The target is a nucleoside 2-deoxyribosyltransferase from Atopobiaceae: MSETKPEDVFRGEQCFISGPVTGVENRNKPAFDAVKKWLLYEGAEVAYNPTEDINPDISWEEAMRTCIRVLAEYPFSVLVCLPGSLESSGSTLEQSIAEALDMKIVYLDQSAVDKLKAEVGV

The starting binder is a nanobody of 120 residues: DVQLVESGGGLVQAGGSLGLSCAASGTLPDFSVTGWYRQAPGKQREMVATSILGIITAYADSAKGRFTISRDNAKNTVYLQMNSLKPEDTAVYYCNYLDLDKPGDGGLYWGQGTQVTVSS

Folding the sequences together gives this model.
Amino acid sequence: MSETKPEDVFRGEQCFISGPVTGVENRNKPAFDAVKKWLLYEGAEVAYNPTEDINPDISWEEAMRTCIRVLAEYPFSVLVCLPGSLESSGSTLEQSIAEALDMKIVYLDQSAVDKLKAEVGV
Amino acid sequence: DVQLVESGGGLVQAGGSLGLSCAASGTLPDFSVTGWYRQAPGKQREMVATSILGIITAYADSAKGRFTISRDNAKNTVYLQMNSLKPEDTAVYYCNYLDLDKPGDGGLYWGQGTQVTVSS
């Protein structure tokens, strides 16, 4: 049985943050931003937040092409899934791609993200 | 619209095998992604196996070498063969299907789940 400590999971890792954007209040940006800050605090080398790159006016297909290109071209090691990822076509596709790329997939629950949103704002 | 129904779950002893099926109510286009996820008691649902475009298969570390995802297009059915089962494989197993020809979340379908219980 493998035991992974939370603070060691992200140290030195290259993380892609995945989660629902379409139809979520503020494009779910507060959650993406909080998780990015937390990952970097935990020692992640990279924490990619797609809401920083994706223009809200582009089509779903254009956004998805950008996310797939970034996910494939940079050597990410961890996919960090926000709550609601299982109901998001983009995130479920990213999860399949991440598995094919032999990335680790971590699922965050809502209470963890809510706590991070409260703790990271300074 | 497409409905997915999982079957084949049940009680099995550790070291045993079990085959799950996920039958679709309509044709499953090849331009698609299918997957098996599981949710153990007290845990979040997680990916176990995936098939991208019917060409690339991948497995979570906990499933590698023991589980095999496959697809029978004639029957519109996706399978998960599970061998060398362990008590930690006990979970509700869900299949999903993502139609890549549909933009947005409208191409994503989930089944209702089938219980797998592995006794020690």

The site is largely helical, running from the target's Leu86 to Ala100, with Asp102, Tyr107 and Asp109 alongside and Trp60 and Glu61 near the binder's CDR3. Residues are numbered sequentially along each chain, without an antibody numbering scheme. All structures and binding effects here are computed, and none has been measured.

The nanobody meets this surface with its framework as well as its loops. Framework residues Tyr37, Arg45 and Trp110 gather around the target's Leu86, while Gln44, Glu46 and Met47 meet the target's Tyr107. The binder's CDR2 lies against Ser96, Glu99 and Ala100, and its CDR3 covers Glu87 to Ser89, Thr92 and Leu93. Each step changes the running best, initially the starting nanobody, and is compared with it.

Step 1 is Ile52Phe/Asp105Gly/Leu108Phe, and predicted binding is greatly reduced. Before the changes, the binder's Ile52 in CDR2 rests on the target's Ser96. In CDR3, Asp105 hydrogen-bonds to the backbone of Ser89, and Leu108 lies against Glu87, Ser88 and Thr92. The variant cannot be placed reliably on the target, so its contacts are unknown. Two new aromatic rings may be hard to accommodate, but no one change can be blamed.

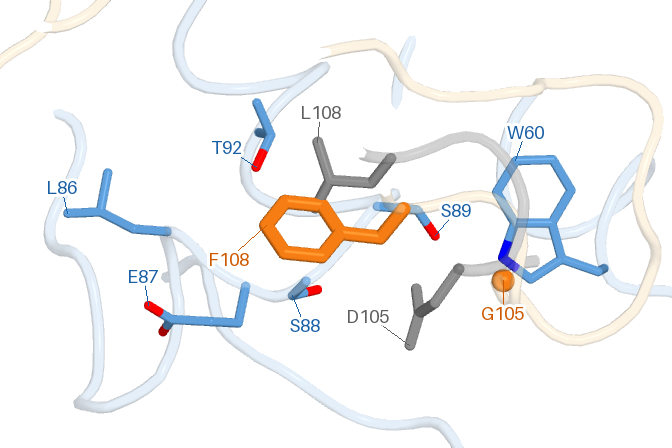
Leu108Phe and Asp105Gly near the target's Trp60, Leu86 to Ser89 and Thr92, with old side chains in gray, new ones in orange and target residues in blue. Here and below, any dashes link polar atoms that lie close in one sampled model; the discussion ignores those that don't recur across predictions.

Step 2, Leu100Phe, is computed to be unfavorable. Leucine at this CDR3 position packs against the target's Leu93, and phenylalanine does too, while the binder's Leu108 picks up a contact with Ser89. The contacts do not explain the decline, though the flat ring may fit Leu93 less well than a branched aliphatic side chain.

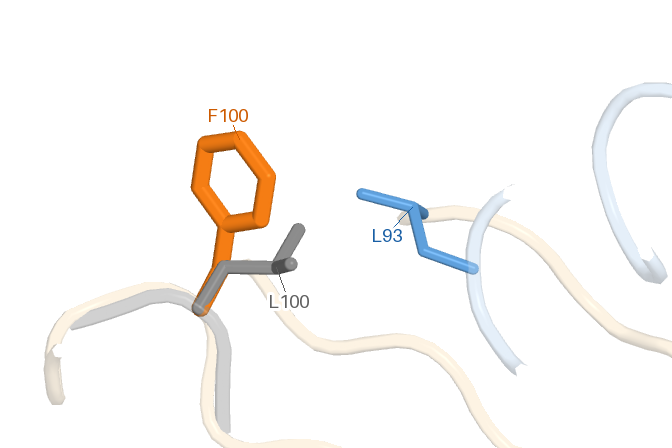
Leu100Phe beside the target's Leu93.

In step 3, Thr50His/Ala58Asn/Tyr59His is strongly disfavored by the calculation. All three positions are in CDR2. Thr50 originally hydrogen-bonds to the target's Ser96 and sits against Ser96 and Glu99, Ala58 touches Glu99 and Ala100, and Tyr59 only grazes Glu99. No dependable complex emerges after the changes. Positions 50 and 58 both grow where they already touch the helix, so crowding is a plausible cause.

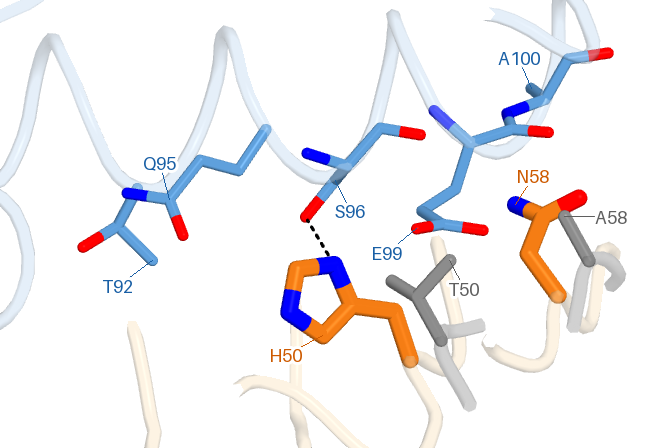
Ala58Asn and Thr50His facing the target's Thr92, Gln95, Ser96, Glu99 and Ala100.

Step 4 makes the single change Ala58His, and predicted binding is much weaker. The binder's alanine fits its methyl group against the target's Glu99 and Ala100, whereas the histidine variant has no trustworthy binding mode. The likely reading is that CDR2 comes too close to the helix here to admit a ring. That would also fit the result with asparagine in step 3, although other changes accompanied it.

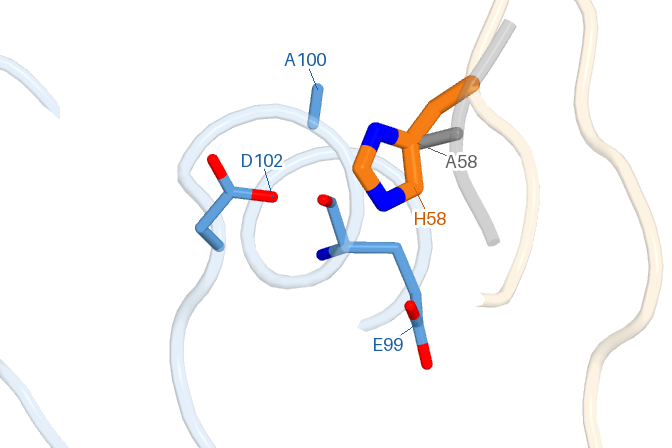
Ala58His next to the target's Glu99, Ala100 and Asp102.

Thr50Asp, in step 5, is expected to hurt badly. The binder's threonine offers a hydroxyl for the hydrogen bond to the target's Ser96 and a methyl group for packing. With aspartate, the predicted complex becomes uncertain. Its carboxylate would sit near the target's Glu99, where repulsion and the cost of shedding water could both count against it. A small, neutral side chain seems to suit this spot.

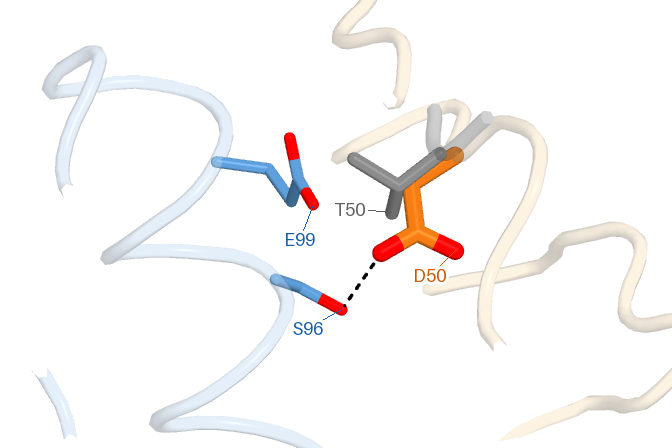
Thr50Asp with the target's Ser96 and Glu99.

With Leu108Ser in step 6, predicted binding falls sharply. The CDR3 leucine spans the target's Glu87, Ser88 and Thr92, and the serine variant finds no convincing position on the target. Even polar residues have carbon atoms that a leucine can cover, and serine is probably too short and polar to do so. Phenylalanine here was part of step 1, so there is no evidence that extra bulk would help either.

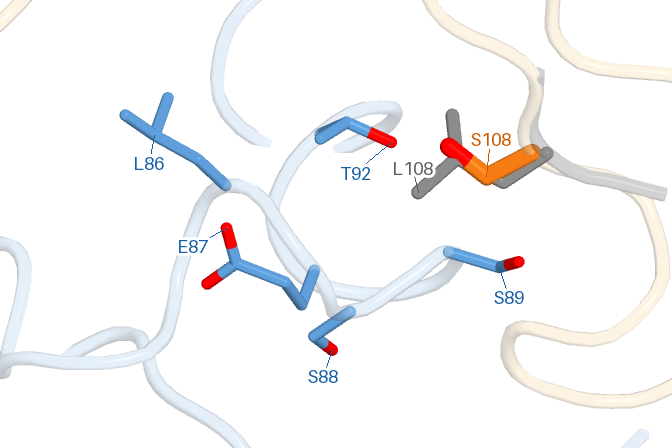
Leu108Ser, laid onto the earlier design's pose, beside the target's Leu86 to Ser89 and Thr92.

Step 7 combines Thr50Glu/Leu98His/Lys102Leu and is computed to be highly unfavorable. It replaces the binder's threonine at Ser96 and Glu99, a CDR3 leucine that rests on Ser89 and Leu93, and a CDR3 lysine that brushes the target's Trp60. The resulting model is too uncertain to read for contacts. Glutamate could repeat the charge problem proposed for aspartate, and histidine may be a poor partner for Leu93, but this step cannot separate the effects.

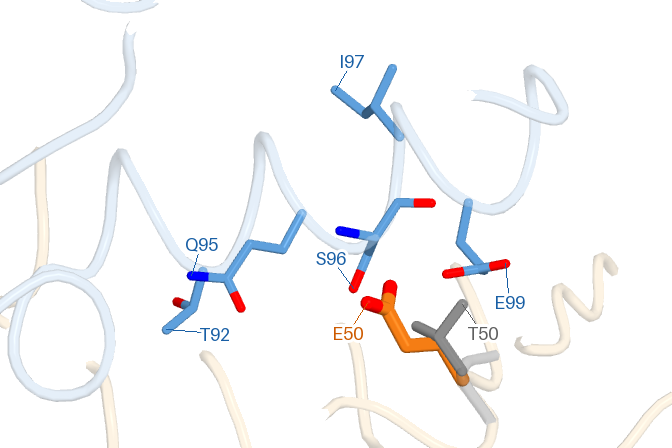
Thr50Glu, laid onto the earlier design's pose, near the target's Thr92, Gln95, Ser96, Ile97 and Glu99.

For step 8 the change is Asp105Leu, which leaves predicted binding far weaker. Aspartate in this part of CDR3 hydrogen-bonds to the backbone of the target's Ser89. A leucine side chain cannot do that, and the variant yields no reliable pose. The cause could be the missing bond, or a bulky hydrophobic group placed against a polar stretch of the target.

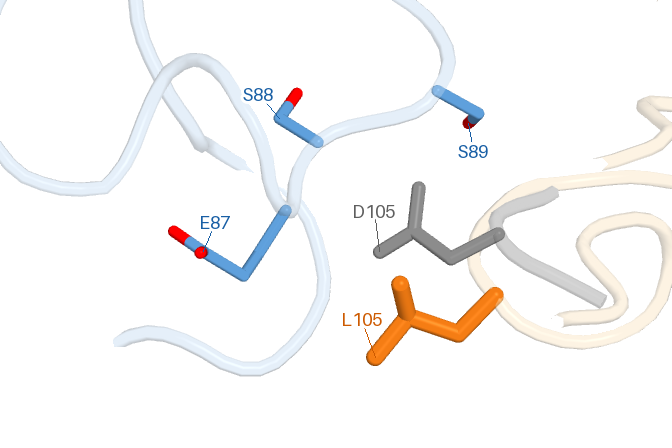
Asp105Leu alongside the target's Glu87, Ser88 and Ser89.

The calculation heavily disfavors step 9, Val33Tyr. The binder's valine, in CDR1, makes only glancing contact with the target's Leu93 and Ser96. That might suggest a gap to fill, yet with tyrosine the binder is no longer placed with confidence. The space is probably too small for a ring, and the starting nanobody remains the running best.

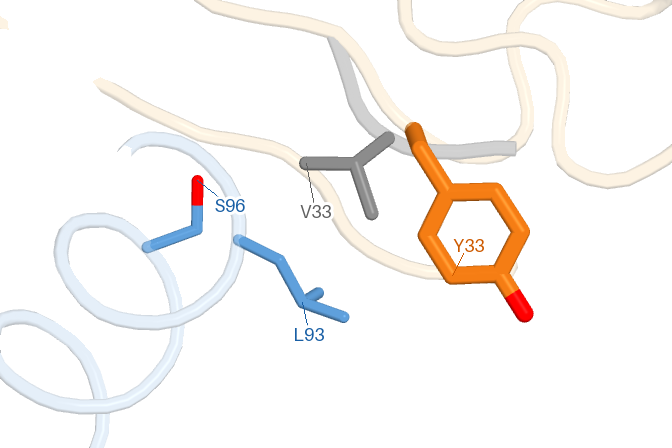
Val33Tyr, laid onto the earlier design's pose, near the target's Leu93 and Ser96.

Step 10 takes Asp105Gly by itself, and predicted binding is improved. The link to the target's Ser89 survives, now made through the backbone of the binder's Gly105. Neighboring Gly104 trades its own backbone hydrogen bond to Ser89 for one to Glu61, and the binder's Leu100 loses its packing on Leu93. Glycine may let CDR3 settle into a shape that aspartate and leucine both hinder, and it removes a negative charge near the target's Glu87.

Losing the aspartate therefore cannot alone explain step 8, and suspicion for step 1 shifts toward the phenylalanines. Asp105Gly joins the running best.

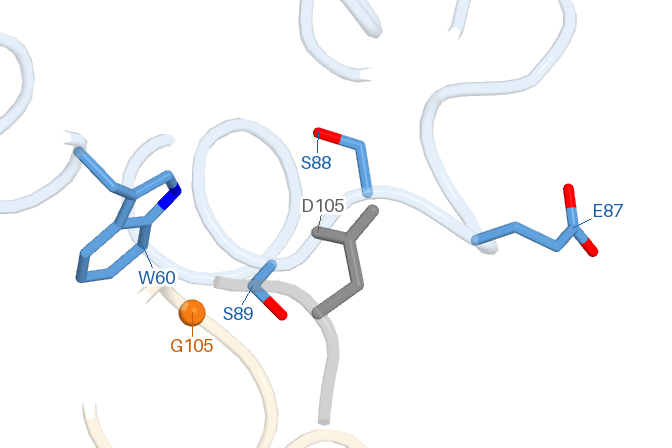
Asp105Gly with the target's Trp60, Glu87, Ser88 and Ser89.

Tyr59Ala, step 11, is favored by the calculation. Both the old tyrosine and the new alanine in CDR2 make only marginal contact with the target's Glu99, and elsewhere the binder's Leu108 stops packing on Ser88. Nothing in these contacts accounts for the gain, though the ring appears unnecessary for this interface. Ala59 is carried forward along with Gly105.

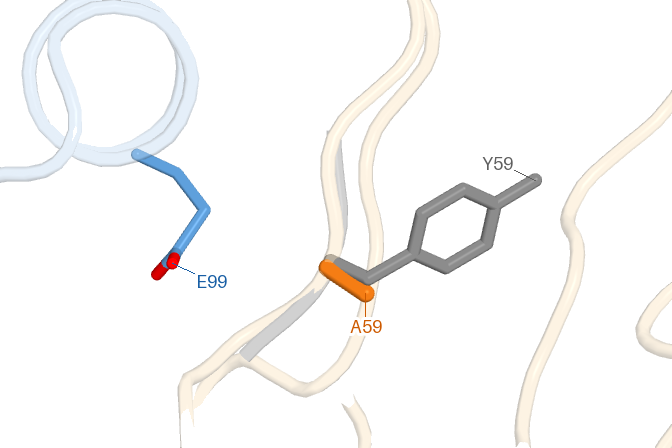
Tyr59Ala near the target's Glu99.

Step 12 introduces Val33Met/Ala59Ile/Pro103Val, and predicted binding is much reduced. The binder's Met33 packs on the target's Leu93 and Ser96, which valine had only skimmed. Ile59 stays at the fringe of Glu99, and position 103 in CDR3 shifts its faint contact from Glu61 to Trp60. Meanwhile, both glycine backbone hydrogen bonds disappear, Gly104 to Glu61 and Gly105 to Ser89. Removing the proline may reshape the loop, or methionine may displace it. In either case, the added packing does not make up for what is lost.

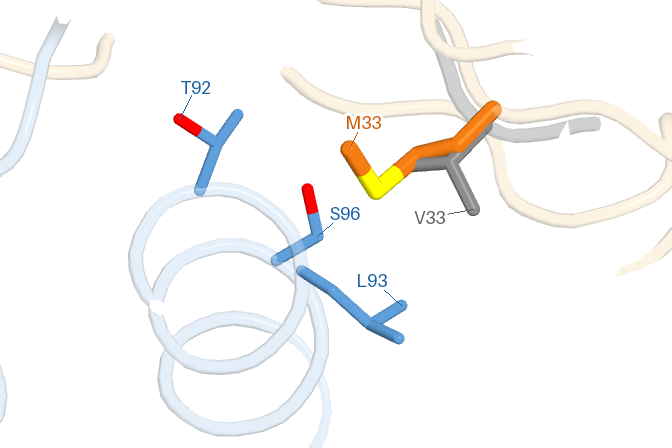
Val33Met against the target's Thr92, Leu93 and Ser96.

In step 13, Thr34Val leaves predicted binding essentially unchanged. This CDR1 position has no lasting contact with the target as either residue. Exchanging a hydroxyl for a methyl group keeps nearly the same shape, which may be why it matters so little. The running best retains threonine.

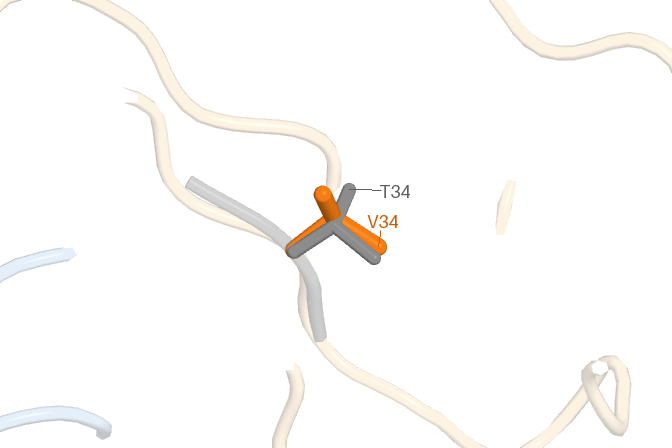
Thr34Val, with no target residue close enough to be drawn.

Step 14, Lys102Ile, is computed to be about neutral. In the running best, this CDR3 lysine has no persistent partner on the target, and isoleucine finds none either. The positive charge appears to contribute little at the interface, and the change is not kept.

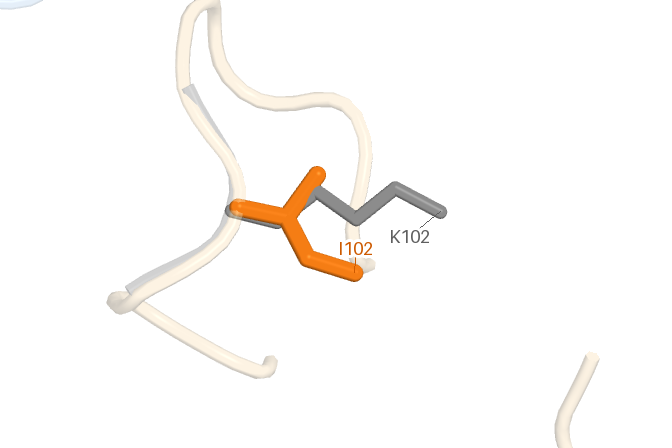
Lys102Ile, with no target residue near enough to appear.

Leu98Ser, in step 15, is expected to hurt severely. The CDR3 leucine packs on the target's Ser89 and Leu93, while serine scarcely reaches Ser89 and leaves Leu93 altogether. The binder's Leu108 also loses its contact with Thr92. Leu98 thus seems to cover a hydrophobic patch and support the packing nearby, a reading consistent with histidine's presence in the disfavored step 7.

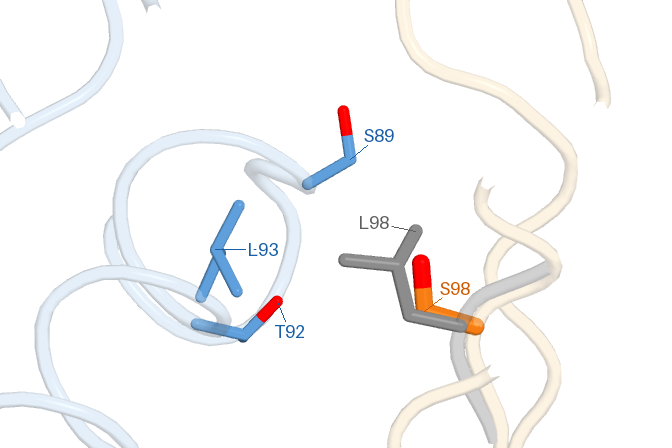
Leu98Ser facing the target's Ser89, Thr92 and Leu93.

Step 16 is Pro29Ser/Val33Thr/Thr34Val, and predicted binding is stronger. All three changes lie in CDR1. Positions 29 and 34 make no stable contact with the target before or after, and Thr33 touches the target's Leu93 and Ser96 as lightly as valine did. The contacts leave the gain unexplained, though a subtle adjustment of the loop is possible. Thr34Val was neutral alone, which points to the other two changes or to the combination. All three are kept.

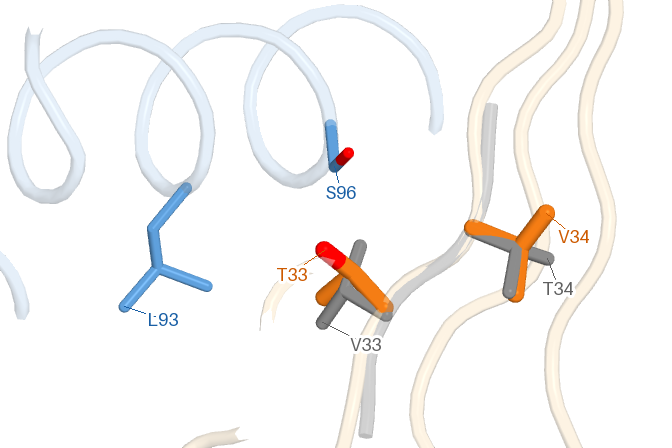
Val33Thr and Thr34Val, shown with the target's Leu93 and Ser96.

The best design overall carries Pro29Ser/Val33Thr/Thr34Val/Tyr59Ala/Asp105Gly. Its predicted binding is far stronger than that of the starting nanobody, and its interface is modelled with confidence, with the binder's Leu100 again resting on the target's Leu93.

Its sequence is: DVQLVESGGGLVQAGGSLGLSCAASGTLSDFSTVGWYRQAPGKQREMVATSILGIITAAADSAKGRFTISRDNAKNTVYLQMNSLKPEDTAVYYCNYLDLDKPGGGGLYWGQGTQVTVSS

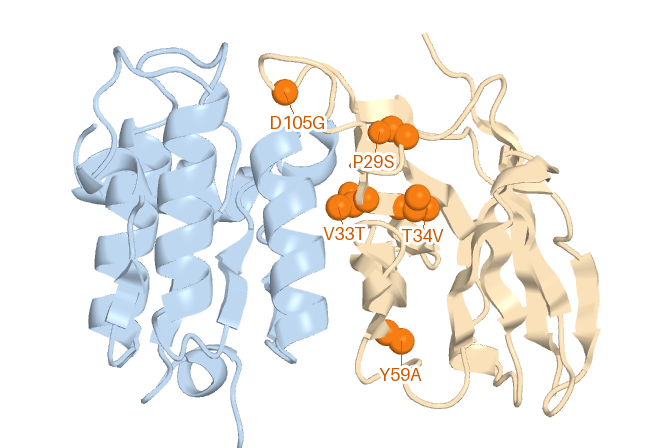
The whole final complex, with the target in pale blue, the binder in pale orange and the side chains that differ from the start as orange spheres.

For this target, the predictions favor keeping the framework contacts, although no step changes those residues. The binder's Tyr37, Arg45 and Trp110 surround the target's Leu86, and Tyr37 hydrogen-bonds to Gln95. Gln44 and Met47 hydrogen-bond to Tyr107, the backbone of Ala60 bonds to Glu99, and Lys64 forms a salt bridge with Asp102, despite the like charge of the binder's Asp61 nearby.

In CDR3, the calculations favor leucines at 98, 100 and 108 over the target's Glu87, Ser89, Thr92 and Leu93, and glycine at 105, with the backbones of Gly104 and Gly105 bonding to Glu61 and Ser89. Along the helix at Ser96, Glu99 and Ala100, they favor compact, neutral side chains: threonine at 50, alanine at 58 and 59, and valine or threonine at 33, with Ile52 retained. The changes to avoid, by these predictions, are rings at 33, 58 or 100, a negative charge at 50, a bulky hydrophobic residue at 105, and shrinking Leu98 or Leu108 to serine.